Design review of a minibinder against a Patescibacteria ATP-binding protein

The target was an ATP-binding protein from the Patescibacteria group, possibly a single domain of it.

Target sequence: MKTKNFKTNPFVKEYVLSLEKPKKRIQPQVIIVPYGPSCVGKTTVMKVFAKKLPLVRIANDELRILLRRRGFDVDFIEALLERRHLLEKVAVYLLKQKLSLVIDANFASSSEHLAWAKKLIKKFNLRLFLIRVVAPKKFVITKLNNKKWLSLKRGGLLATRQEAVEHFLRSSKQYNYERLMPQTFLVVDSSKPIAKQVKKLVEKIRKEFTFY

Starting binder sequence: MELSFFERFSKRLKLSKPKTAKQVIMVLFLFLVHAITDEEEESIAKNFPELYEVMSKLYDEAQKPKLKESEENQKLVKKFLKLFAKAEKKDQQ

Here is the predicted structure of the unmutated complex.
């Protein structure tokens, strides 16, 4: 009897096919990973790295949109932590293709995430650059209050501005912990010009790593 | 101490407590993608072919352009749960 092969994950392949991939590779492979409060500007900073270097940006928010378009109950999946497993499978898939990544997700939120990162670094001989993203609370709250796009349809779980502000404040208390991530390479203030702040790391990678 | 496929999935259902047919399909799909082995899939297909057929249909439903809370999916999920319970009981004997 011919089996279906249930282990094949079509969403990993679908997401990977949707990604813009650079022609160049970086050796050793690089992953750039942010941490910081929800809504602090991590995505903005990660997009700057992906623009300046041949990196593939993968993002939890984009996976959430893909699943929601497919009719999946994203709130239920978040409760199961299953969406994270999909992002991890996407990362492994791309790393096997010798690609370098920006992982646009709050990577350092638990000891489980740290253990996974260590396994990936060893398996693929990676260079990990951990980026703490910060911004003044007033800046974040003002930005959230002025936006018209906050909804679950725009890739977030947060339905209202008030929910986004409350989530930011709660996560800011939880994730304002530079001491939990002593290997932080760079701190970036998303309220200030980002390109200038990341220039040192971008130039370090361009000068010290092999592009092919 | 390896737990059987049936014990592992039954535990996942108890923890996730799905409320709708869509949620059952999502739990099953993610469990199959992440946890089933080739040997377990082959064993279910051989020993519980009616269950395997419904699992395959639910797996296919999860892959369609949009997963719907339809009457058809509700009926299919109900059939799945009934067949799963029967297979779980036989597997424990």
């Amino acid at each position: 009897m011919k089996t279906k092969n249930f282990k094949t994950n079509p969403f990993v392949k679908e997401y990977v096919l949707s990604l813009e991939k650079p022609k160049k590779r970086i050796q050793p492979q690089v992953i750039i990973v942010p941490y910081g409060p929800s809504c602090v500007g991590k995505t903005t900073v990660m997009k700057v790295f992906a623009k300046k270097l041949p990196l593939v940006r993968i993002a939890n928010d984009e996976l959430r949109i893909l699943l929601r378009r497919r009719g999946f109950d994203v709130d239920f999946i978040e409760a199961l932590l299953e969406r994270r497993h999909l992002l991890e499978k996407v990362a492994v898939y791309l790393l096997k293709q010798k690609l370098s990544l920006v992982i646009d997700a709050n990577f350092a939120s638990s000891s489980e995430h740290l253990a996974w990162a260590k396994k990936l670094i060893k398996k693929f001989n990676l260079r990990l650059f951990l980026i703490r993203v910060v911004a003044p609370k007033k800046f974040v709250i003002t930005k959230l209050n002025n936006k018209k796009w906050l909804s679950l349809k725009r890739g977030g779980l947060l339905a209202t501005r008030q929910e986004a502000v409350e989530h930011f404040l709660r996560s800011s208390k939880q994730y304002n912990y530079e001491r939990l991530m002593p290997q932080t390479f760079l701190v970036v203030d998303s309220s200030k010009p980002i390109a200038k702040q990341v220039k040192k790391l971008v130039e370090k990678i361009r000068k010290e790593f092999t592009f092919y | 101490m390896e737990l059987s496929f049936f014990e592992r999935f039954s535990k996942r259902l108890k923890l996730s407590k799905p409320k709708t047919a869509k949620q059952v399909i999502m739990v099953l799909f993610l469990f199959l993608v992440h946890a089933i082995t080739d040997e377990e899939e082959e064993s279910i297909a051989k020993n519980f072919p009616e269950l395997y057929e419904v699992m395959s249909k639910l797996y296919d439903e999860a892959q369609k352009p949009k997963l719907k809370e339809s009457e058809e999916n509700q009926k299919l999920v109900k059939k799945f749960l009934k067949l799963f319970a029967k297979a779980e009981k036989k597997d424990q004997q």

All structures and binding changes described here were predicted by a computational model, not observed in experiments.

1. The first design made the change E42Y in the binder's third helix, where Glu42 only grazed the target's Thr3. Following this change, the complex was predicted to show greatly impaired binding, and the starting sequence remained the baseline. No reliable binding position emerged, and so faint an original contact did not explain the loss.

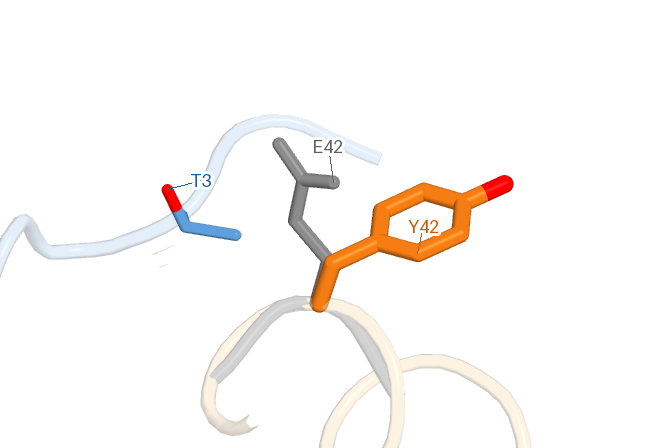
E42Y laid onto the baseline pose beside target Thr3, with the old side chain gray, the new one orange and the target residue blue. Throughout, dashed lines are the polar contacts of just the one model drawn; the description keeps to bonds found in a majority of the models.

2. P18L replaced a proline in the loop between the binder's first two helices, in marginal contact with target Phe76. It made predicted binding much weaker and was dropped. The model could not place the binder with confidence. Proline restricts the backbone, so it may have helped to set the angle between the helices.

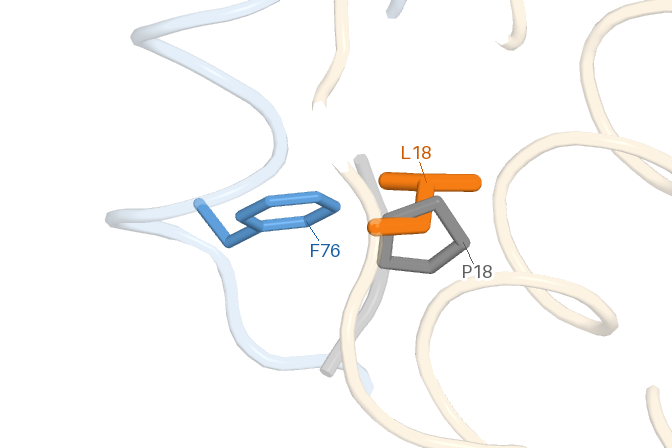
P18L near target Phe76.

3. Y59F and Q63K both altered the binder's fourth helix. Tyr59 lay against target Lys4 and Phe6 and hydrogen-bonded to the Thr8 backbone, while Gln63 touched target Pro10 and bonded through its backbone to Arg70. This binder was expected to bind less avidly than the baseline and was not kept. Its placement was uncertain, and the contacts did not show whether one change or the pairing was responsible.

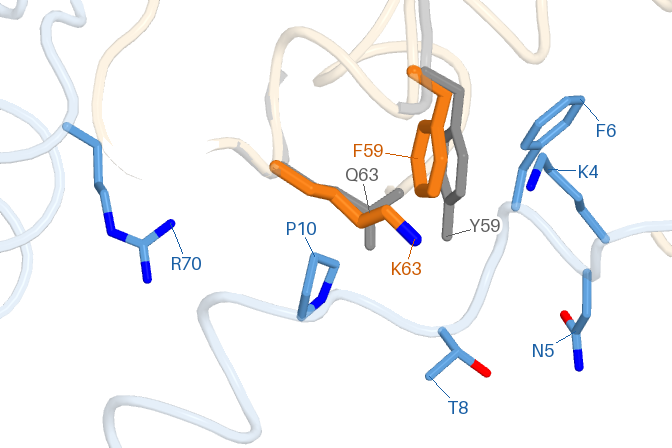
Y59F and Q63K with target Lys4, Phe6, Thr8, Pro10 and Arg70.

4. F29E and Q63R changed two binder residues that met target Pro10. Phe29, in the second helix, also rested on target Phe11 and Phe72, and Gln63 had its backbone bond to target Arg70. After these changes, the modelled complex showed impaired binding, so the baseline stood. No dependable pose was found. Burying a carboxylate among nonpolar rings was probably costly, although F29E was not tested alone.

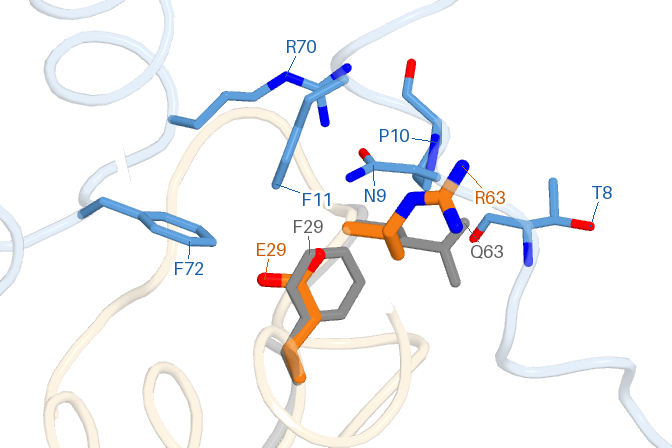
F29E and Q63R laid onto the baseline pose, with target Pro10, Phe11, Arg70 and Phe72.

5. The next design combined M55Q and L67Q. Met55, in the binder's fourth helix, touched target Phe6. The binder's Leu67, in the following loop, touched target Phe72 and shared a backbone hydrogen bond with Arg70. The pair made computed binding far weaker and was discarded. The binder had no settled position, perhaps because polar amides covered the two aromatic rings poorly, but neither change could be singled out.

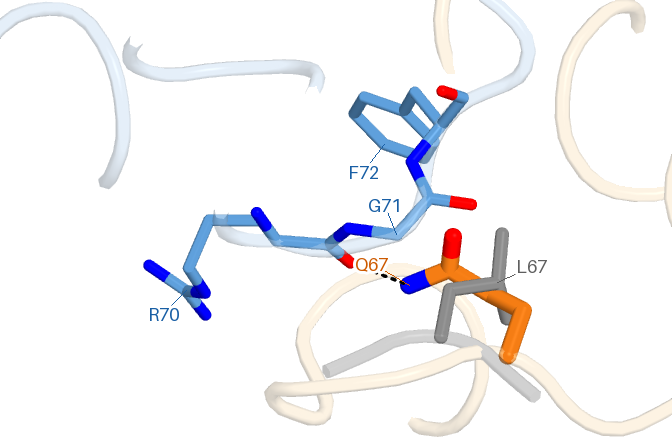
L67Q with target Arg70, Gly71 and Phe72.

6. R12M replaced a first-helix arginine that formed a salt bridge with target Glu82, and I36R replaced a loop isoleucine lying against target Phe6. The resulting binder was predicted to bind far less avidly than the baseline, and neither change was retained. Its contacts could not be assigned reliably. Losing the salt bridge, putting a charge beside Phe6, or both might have caused the decline.

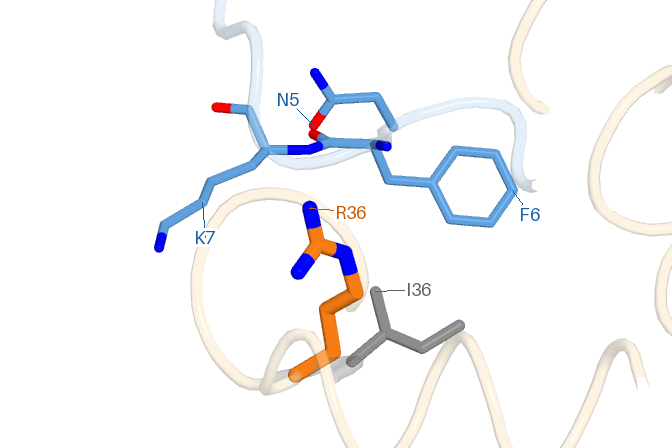
I36R with target Asn5, Phe6 and Lys7.

7. Y52N changed a fourth-helix tyrosine that contacted target Thr3 and Phe6 and hydrogen-bonded to the Lys4 backbone. Following Y52N, the complex showed impaired binding in the prediction, and the baseline was kept. The binding position was unresolved. Asparagine was probably too short to reach the same backbone, and it offered no ring to lie against Phe6.

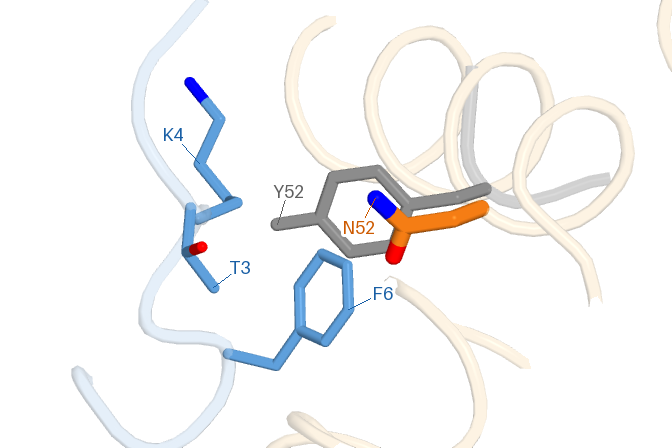
Y52N with target Thr3, Lys4 and Phe6.

8. Q23L was paired with L67M. Gln23, in the binder's second helix, hydrogen-bonded to target Asp73 and touched Phe76, while binder Leu67 met target Arg70 and Phe72. Together the changes made predicted binding much weaker and were set aside. No trustworthy complex was obtained. A leucine side chain cannot bond to Asp73, which may have mattered, though the more flexible methionine could also have contributed.

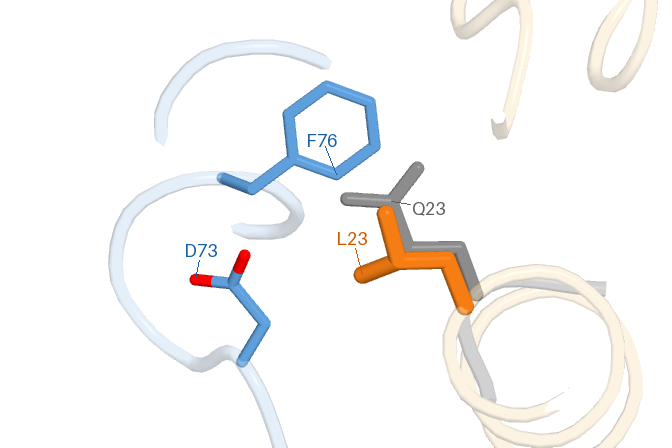
Q23L with target Asp73 and Phe76.

9. L30F was combined with Q63K. Leu30, in the binder's second helix, touched only target Glu82, and binder Gln63 met target Pro10 and Arg70. This binder was expected to bind more avidly than the baseline, and both changes were carried forward. Phe30 reached the target's Leu67, Phe72, Ile77 and Leu86, while Lys63 kept the glutamine's contacts. Elsewhere, binder Pro18 settled against target Phe76, and binder His34 gained a hydrogen bond to target His85. The larger ring plausibly filled a hydrophobic hollow, although its effect was not separated from that of Q63K.

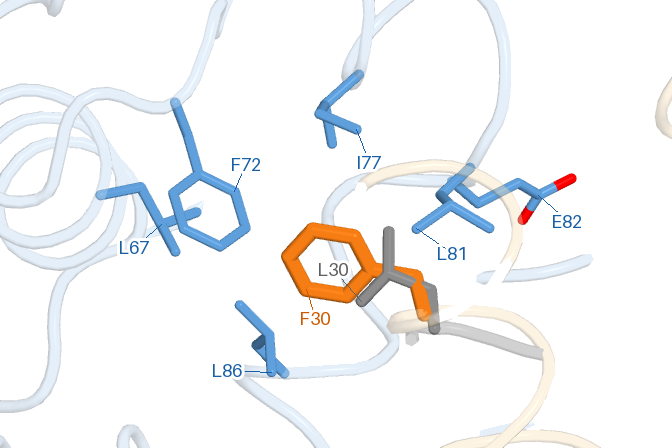
L30F among target Leu67, Phe72, Ile77, Leu81, Glu82 and Leu86.

10. M26F altered the second helix one turn from Phe30, where Met26 lay against target Phe72, Asp73, Phe76 and Ile77. With this change, the complex was predicted to show severely impaired binding, so the baseline kept its methionine. The model found no convincing arrangement. A broad, rigid ring may not have fitted a space that accommodated a slender, flexible chain.

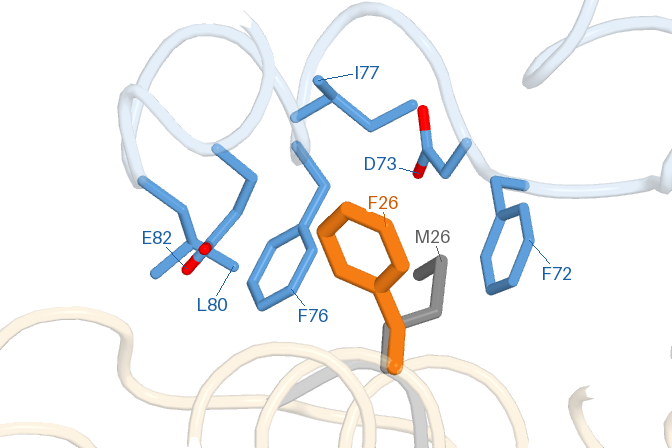
M26F with target Phe72, Asp73, Phe76, Ile77 and Glu82.

11. Y59L replaced the fourth-helix tyrosine that touched target Lys4 and Phe6 and bonded to the Thr8 backbone. It made essentially no difference to predicted binding and was not adopted. Leu59 retained only the Phe6 contact. The binder also lost the Pro18 and His34 interactions gained in design 9, and a contact between its Ser56 and target Phe6. Nonpolar cover for Phe6 therefore seemed sufficient at position 59 in this baseline, even without the hydrogen bond.

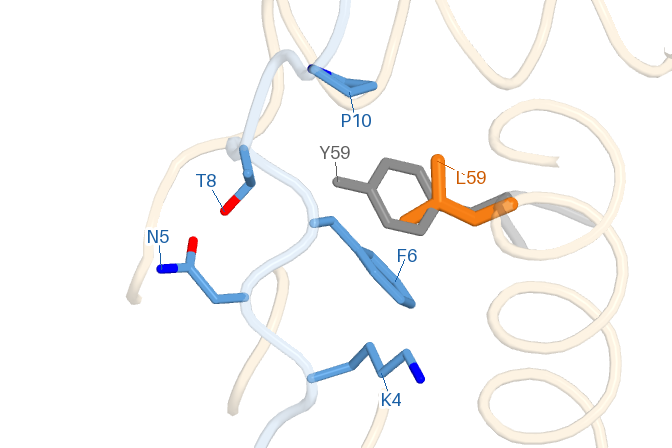
Y59L with target Lys4, Phe6 and Thr8.

12. L15G and M26Q were made together. Leu15, in the binder's first helix, had no lasting contact with the target, whereas Met26 sat among target Phe72, Asp73, Phe76 and Ile77. The binder with both changes was predicted to bind more avidly and became the baseline. Gly15 likewise made no stable contact. Gln26 touched target Phe72 and hydrogen-bonded to Glu82 and the Asp73 backbone. The binder's Ser16 and Leu67 picked up target Glu78 and Gly71 respectively, its Phe30 exchanged target Ile77 for Phe11, and its Pro18 left target Phe76. Glutamine probably satisfied polar groups while staying as slender as methionine, but a contribution from Gly15 could not be excluded.

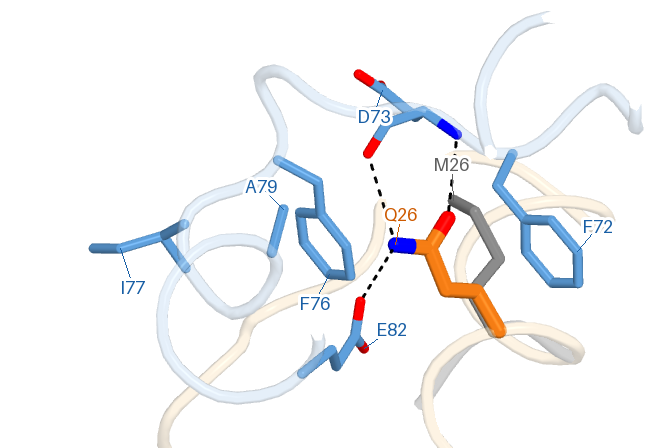
M26Q with target Phe72, Asp73, Phe76, Ile77 and Glu82.

13. L32V changed a second-helix leucine resting on target Phe6, and L67W changed the loop leucine that touched target Gly71 and Phe72 and bonded to the Arg70 backbone. Following these changes, the modelled complex showed greatly impaired binding, and both were dropped. The binder's placement became unreliable. Valine may have fallen short of Phe6, or tryptophan may have crowded the loop.

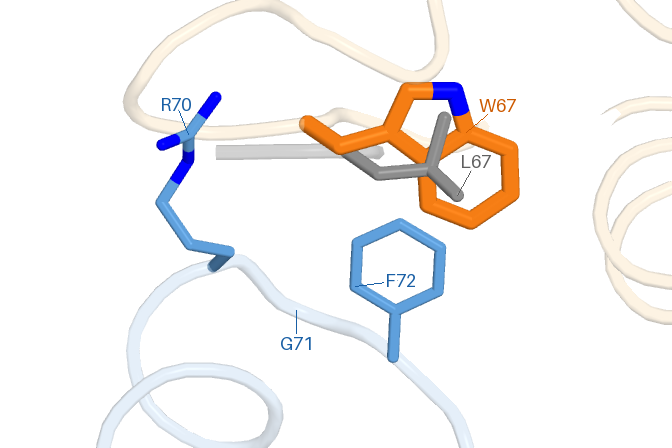
L67W with target Arg70, Gly71 and Phe72.

14. F29M and L32K both lay in the binder's second helix, where Phe29 contacted target Pro10 and Phe11, and Leu32 contacted target Phe6. They made computed binding far weaker, leaving the baseline in place. Met29 kept both of its partners, but Lys32 had no consistent contact. The binder shifted, separating its Phe30 from target Phe11 and Phe72, and its Ser16 from target Glu78. Lost nonpolar cover for Phe6 was a plausible cause, though removing the Phe29 ring could also have driven the shift.

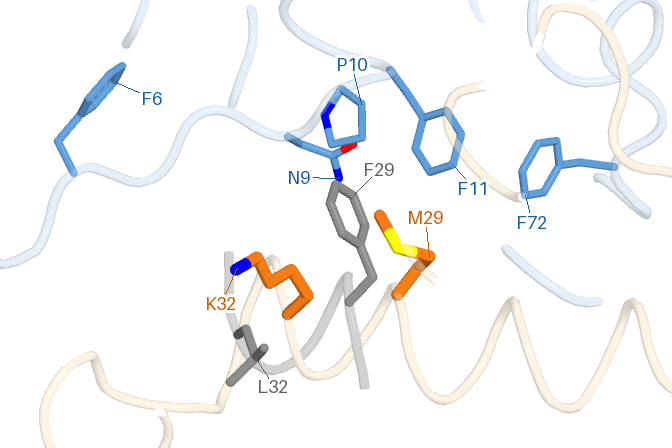
F29M and L32K with target Phe6, Pro10, Phe11 and Phe72.

15. V33T replaced a second-helix valine that touched target Asn9 and bonded through its backbone to Lys89. The binder with V33T was expected to bind more avidly than the baseline, and the change was kept. Thr33 preserved both interactions, added a hydrogen bond to target Asn9, and reached Lys7 and Thr8. The binder's Phe29 gained target Asn9 and its Ile36 gained Lys7, while its Phe30 lost target Phe11 and its His34 lost Lys89. Threonine has nearly the shape of valine, so it likely gave this polar loop a partner without disturbing the fit.

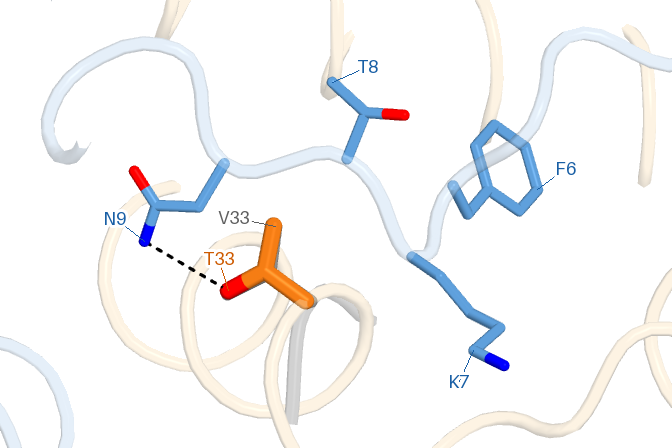
V33T with target Phe6, Lys7, Thr8 and Asn9.

Design 15 was the best overall. It carried L15G, M26Q, L30F, V33T and Q63K, had a confidently modelled interface, and was predicted to bind far more strongly than the starting binder.

Final binder sequence: MELSFFERFSKRLKGSKPKTAKQVIQVLFFFLTHAITDEEEESIAKNFPELYEVMSKLYDEAKKPKLKESEENQKLVKKFLKLFAKAEKKDQQ

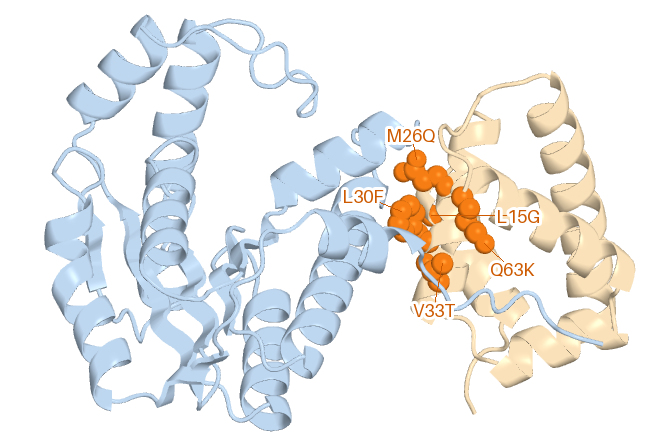
The whole final complex, with the target pale blue, the binder pale orange and the side chains that differ from the start shown as orange spheres.

The predictions favored a second helix that matched both the nonpolar and the polar parts of the target. Aromatic rings at binder positions 29 and 30 covered target Pro10, Phe11, Leu67 and Phe72. On either side, a slender glutamine at 26 bonded to target Asp73 and Glu82, and a small threonine at 33 bonded to target Asn9. Of the retained changes, only V33T was tested alone.

The favored designs also surrounded target Phe6 with hydrophobic side chains at binder positions 32, 36, 52, 55 and 59, where leucine served about as well as tyrosine at 59. Binder Glu41 and Tyr52 held the backbone of that same target loop. Binder Gln23 bonded to target Asp73, and the backbone at binder positions 63, 64 and 67 engaged target Arg70.

The predictions disfavored an aromatic ring at binder position 26 or 42, a short polar residue at 52, and leucine in place of Pro18. On the less certain evidence of paired changes, they also argued against charged or polar residues at 29, 32, 36 and 55, and against replacing the binder's Arg12, Gln23 or Leu67.